User: The target is gamma-DL-glutamyl hydrolase from Bacteroidota, possibly a single domain of it.

Target sequence: MKTTLYSSLLLVFIITACSFKKKEIAKSSVAFENIESLSKRDSIINYAKNYLNAPYLYAGNSPKTGFDCSGFVSFVFNHFEVNLPRSSSGYKNLGKPLNEKDFKVGDVLVFYGYQDRNIVGHLGIICKADGMQSEFIHASSGKAQSVTISSLGSDHYTKRFYKCIDVLEL

Starting minibinder: MKFRRARLMVNLEEPGKAFLFDEEEEKTVAILKVKEVEIGKEKRYPDKNGKKYLVIVLKRVPSDDGEFDAYEAEFLE

Reply: All structures and effects on binding described here come from computation, not from experiment.

User: What does G66I+F68Y do to the starting binder?

Reply: It is predicted to weaken binding greatly. Originally, the binder's loop residue G66 makes a backbone-to-backbone hydrogen bond with target Y114, and its strand residue F68 rests against target Y56, Y58 and S141. The mutant has no reliable docked position, so there are no new contacts to interpret, and neither mutation can be blamed alone. The starting sequence remains the working design.

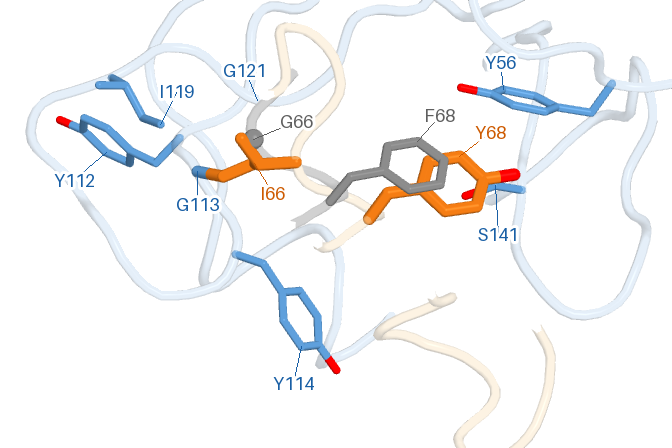
G66I+F68Y near target Y56, Y114 and S141, with old side chains in gray, new ones in orange and target residues in blue. The close-ups each come from a single predicted structure, whose polar contacts are dashed; the text goes by what most predictions agree on, which may be fewer bonds.

User: What about F21N?

Reply: The binder is far less likely to bind, by the model, and the mutation is dropped. From its strand, F21 lies against target Y58 and A59, whereas with N21 the model cannot place the binder with confidence. A small polar amide is probably a poor substitute for a ring covering this largely nonpolar patch.

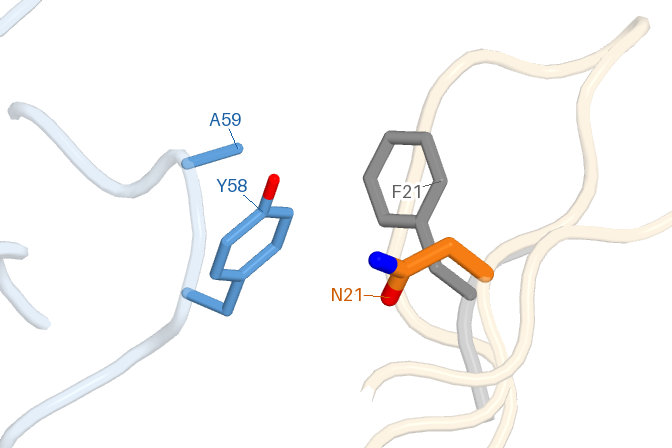
F21N beside target Y58 and A59.

User: And reversing a charge with R7E?

Reply: The modelled interaction gets weaker. R7, on the binder's first strand, only grazes target Y58. E7 hydrogen-bonds to that tyrosine, and the backbone of binder D64 gains a hydrogen bond to target S88. These gains do not explain the decline, but they show that added hydrogen bonds need not improve a design. R7 stays.

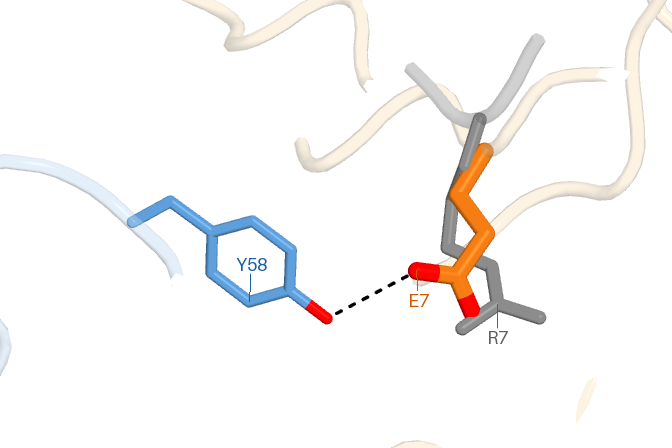
R7E next to target Y58.

User: How does L12Y+D65K fare?

Reply: Predicted binding is about unchanged, so neither loop mutation is kept. Y12 retains the leucine's contact with target Y114 and also reaches Q115. Binder D65 hydrogen-bonds to target Y56 but sits near the like charge of target D68. K65 instead forms a salt bridge with that aspartate, hydrogen-bonds to S70 and touches Y58. Binder K17 and I31 also pick up target Q145 and L57, respectively. The chemistry looks attractive, yet the pair brings no net benefit.

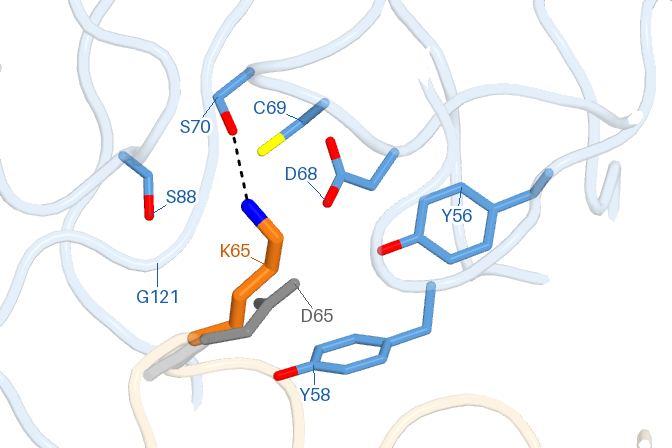
D65K with target Y56, Y58, D68 and S70.

User: What happens with F68E in the binder?

Reply: The modelled interaction gets much weaker, and F68 is retained. The phenylalanine's contacts with target Y56, Y58 and S141 give way to a complex too uncertain to read. Plausibly, a carboxylate is costly to bury beside these tyrosines and cannot replace the ring's flat surface.

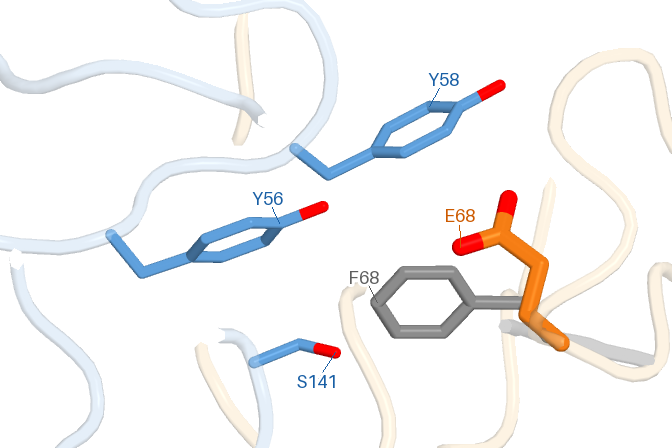
F68E, laid onto the earlier design's pose, with target Y56, Y58 and S141.

User: What if M9 becomes aromatic, with M9Y?

Reply: That is predicted to weaken binding sharply, so it is discarded. Both side chains reach target Y58 from the first strand. With Y9, binder D65 also touches Y58, but F21 loses its hold on that residue, and E14 loses its hydrogen bond to the backbone of target K143. The rigid ring may disturb neighbors that flexible methionine accommodates.

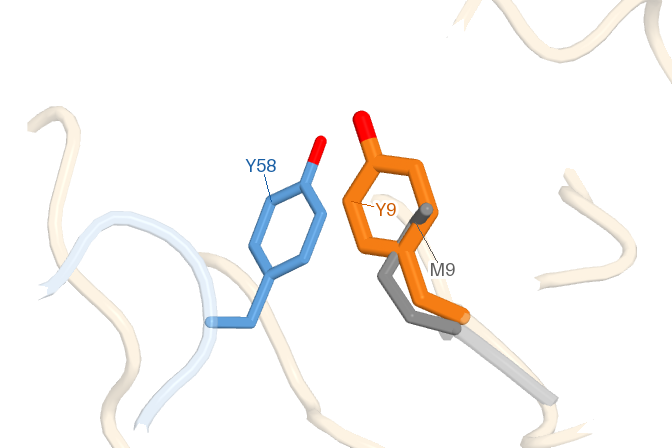
M9Y against target Y58.

User: What does F68I give?

Reply: A binder much less likely to bind, by the model, so the working design is unchanged. No dependable pose emerges to replace the one where F68 meets target Y56, Y58 and S141. Since isoleucine is also nonpolar, hydrophobicity alone seems insufficient, and phenylalanine's size and shape probably matter.

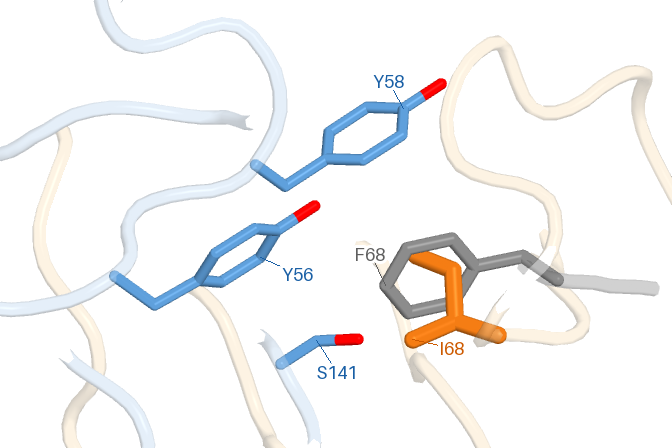
F68I near target Y56, Y58 and S141.

User: How about G66Q?

Reply: The modelled interaction stays about as strong, and the mutation is not adopted. Q66 gives up glycine's backbone hydrogen bond with target Y114 and leans on target I119 and G121. Binder D64 and D65 settle against target Y58, while F21 loses target A59. These changes may roughly cancel. In any case, the model does not strictly require glycine here.

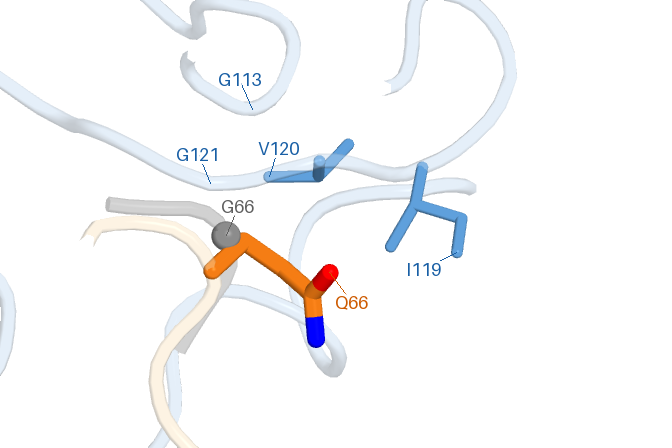
G66Q with target G113, I119, V120 and G121.

User: Does shortening a side chain with E13D matter?

Reply: It makes little difference to predicted binding, so E13 stays. In its loop, E13 contacts target Y114 and G142 and hydrogen-bonds to H156. D13 keeps the Y114 and G142 contacts, adds S141, and hydrogen-bonds to the G142 backbone instead. The link to H156 appears replaceable.

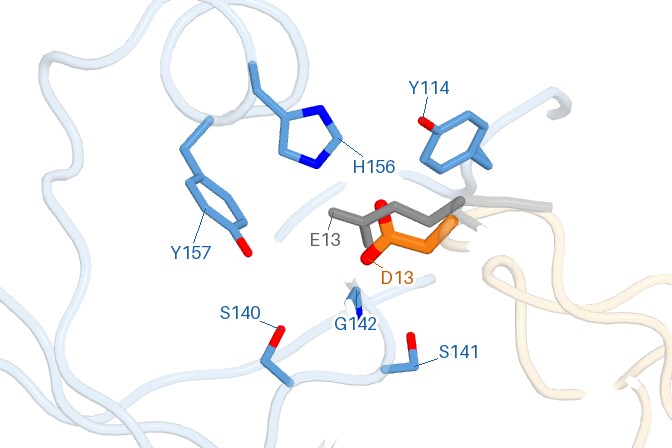
D13 from the E13D mutation, with target Y114, S141, G142 and H156.

User: What comes of G66L+E67L?

Reply: The modelled interaction gets far weaker, and the pair is rejected. Binder E67 lies against target H122, hydrogen-bonds to S141 and forms a salt bridge with R160, while L67 merely touches target Y114. L66 trades glycine's backbone hydrogen bond for contact with target G113 and I119, and binder E14 loses its bond to target K143. Removing the arginine's charged partner is a plausible cause, though the two mutations are not separated.

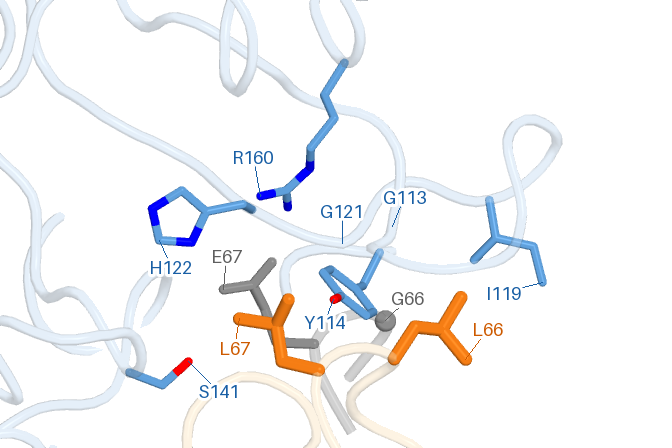
G66L+E67L with target G113, Y114, I119, H122, S141 and R160.

User: And M9L?

Reply: This is predicted to weaken binding, so methionine stays. L9 still touches target Y58, but binder E14 again loses its hydrogen bond to the target K143 backbone. Together with M9Y, this suggests that a flexible, unbranched side chain fits the space best.

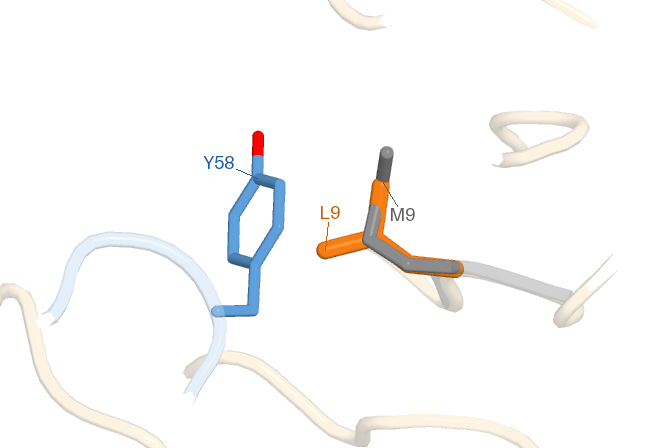
M9L beside target Y58.

User: What is the effect of E67D?

Reply: The modelled interaction gets stronger, and this becomes the working design. D67 preserves the salt bridge with target R160. It exchanges glutamate's contacts with target H122 and S141 for a hydrogen bond to the Y114 backbone and contact with G121. Meanwhile, binder E13 gains a hydrogen bond to target S141. The shorter acid seems to fit this site better while still supplying the negative charge.

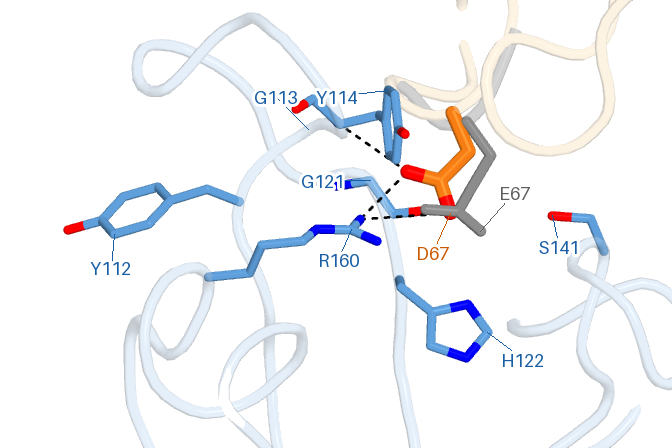
E67D with target Y114, G121, H122, S141 and R160.

User: On that design, what does F21W+G66N do?

Reply: It makes the binder less likely to bind, by the model, and is not carried forward. W21 covers target Y58 and A59 just as phenylalanine does. In the working design, G66 hydrogen-bonds through its backbone to target Y114 and V120. N66 bonds to the V120 backbone and touches I119, but loses Y114. Binder D64 and D65 gain contacts around target Y56 and Y58, yet T28 loses a hydrogen bond to the Y58 backbone and D67 leaves target G121. Either mutation could be responsible.

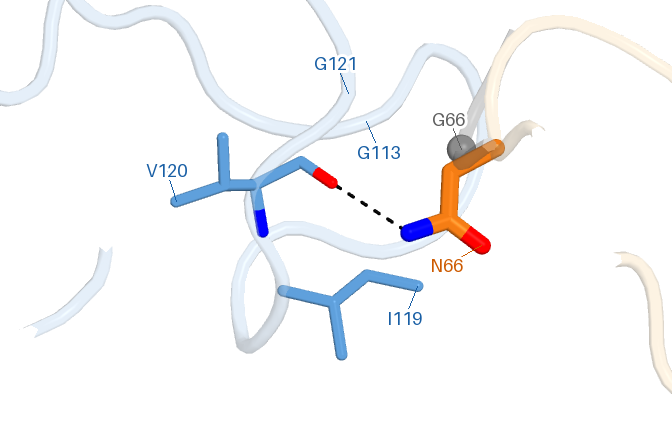
G66N with target G113, I119, V120 and G121.

User: What about M9L now that D67 is in place?

Reply: Once more the modelled interaction gets weaker, and M9 is retained. Leucine contacts target Y58 as methionine does, and nothing else shifts, so the contacts offer no explanation. The E14 hydrogen bond lost earlier is therefore unlikely to be the whole reason leucine does worse.

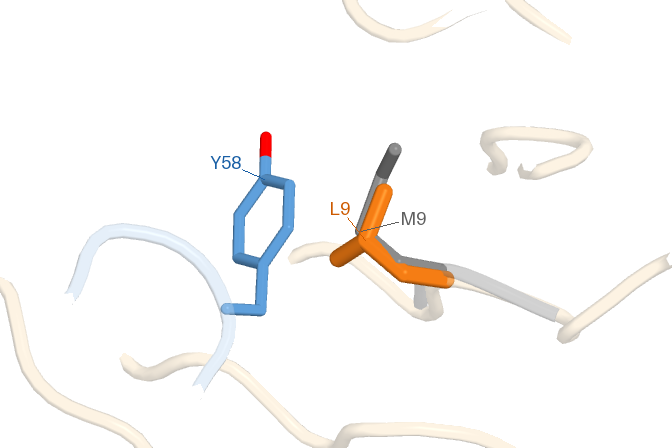
M9L and target Y58 in the design carrying D67.

User: How does F19Y+I56H turn out?

Reply: The pair is predicted to strengthen binding, and both mutations join the working design. On the second strand, Y19 keeps phenylalanine's contacts with target Y56, L57 and Y58, and its hydroxyl adds a hydrogen bond to Q145. Binder I31 gains contact with target L57, and binder F68 with target Y58. Binder position 56, on another strand, has no consistent target contact as either isoleucine or histidine. Y19 is thus the likelier contributor, but it is not tested alone.

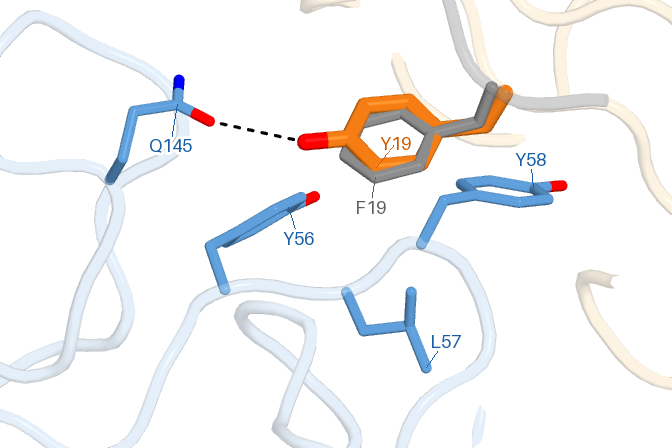
F19Y with target Y56, L57, Y58 and Q145.

User: And E14V?

Reply: The binder is more likely to bind, by the model, so V14 is kept. In its loop, E14 touches target G142 and hydrogen-bonds to the K143 backbone. V14 keeps only the G142 contact, and binder E13 loses its hydrogen bonds to target S141 and H156. These losses do not account for the gain. One possibility is that valine is easier than a charged group to strip of water against the target.

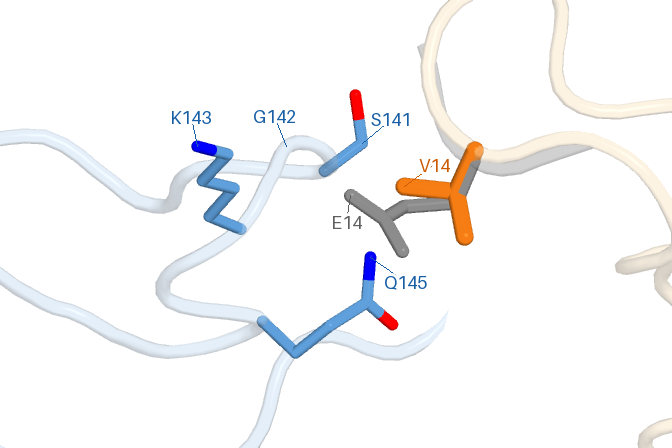
E14V with target S141, G142, K143 and Q145.

User: Which design is best overall, and what does this target want from a binder?

Reply: The best carries E14V+F19Y+I56H+E67D. It has a confidently modelled interface and is predicted to bind much more strongly than the starting binder.

Final sequence: MKFRRARLMVNLEVPGKAYLFDEEEEKTVAILKVKEVEIGKEKRYPDKNGKKYLVHVLKRVPSDDGDFDAYEAEFLE

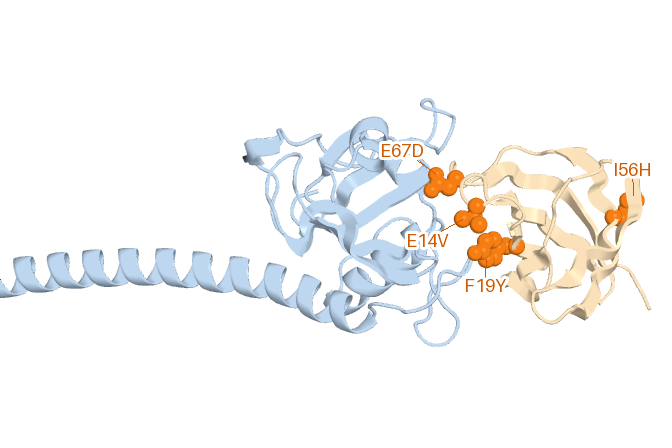
The whole final complex, with the target in pale blue, the binder in pale orange and side chains that differ from the start as orange spheres.

The predictions favor aromatic and nonpolar cover over the target's Y56, L57, Y58 and A59 loop. The binder supplies this with phenylalanines at 21 and 68, a flexible methionine at 9, and a ring at 19, where tyrosine can also hydrogen-bond to target Q145. They also favor an acid at binder position 67 facing target R160, with aspartate preferred because it apparently reaches the Y114 backbone as well. Glycine at 66 allows backbone hydrogen bonds to target Y114 and V120, although glutamine is tolerated in the starting design. Near target G142, valine is preferred to glutamate at binder position 14, while either acid serves at 13.

The changes to avoid, by the model, are asparagine at 21, glutamate or isoleucine at 68, leucine or tyrosine at 9, and glutamate at 7. Bulky nonpolar residues at 66 are also suspect, though they appear only alongside other mutations. Overall, the predictions favor well-fitting side chains at these anchor positions over simply adding hydrogen bonds.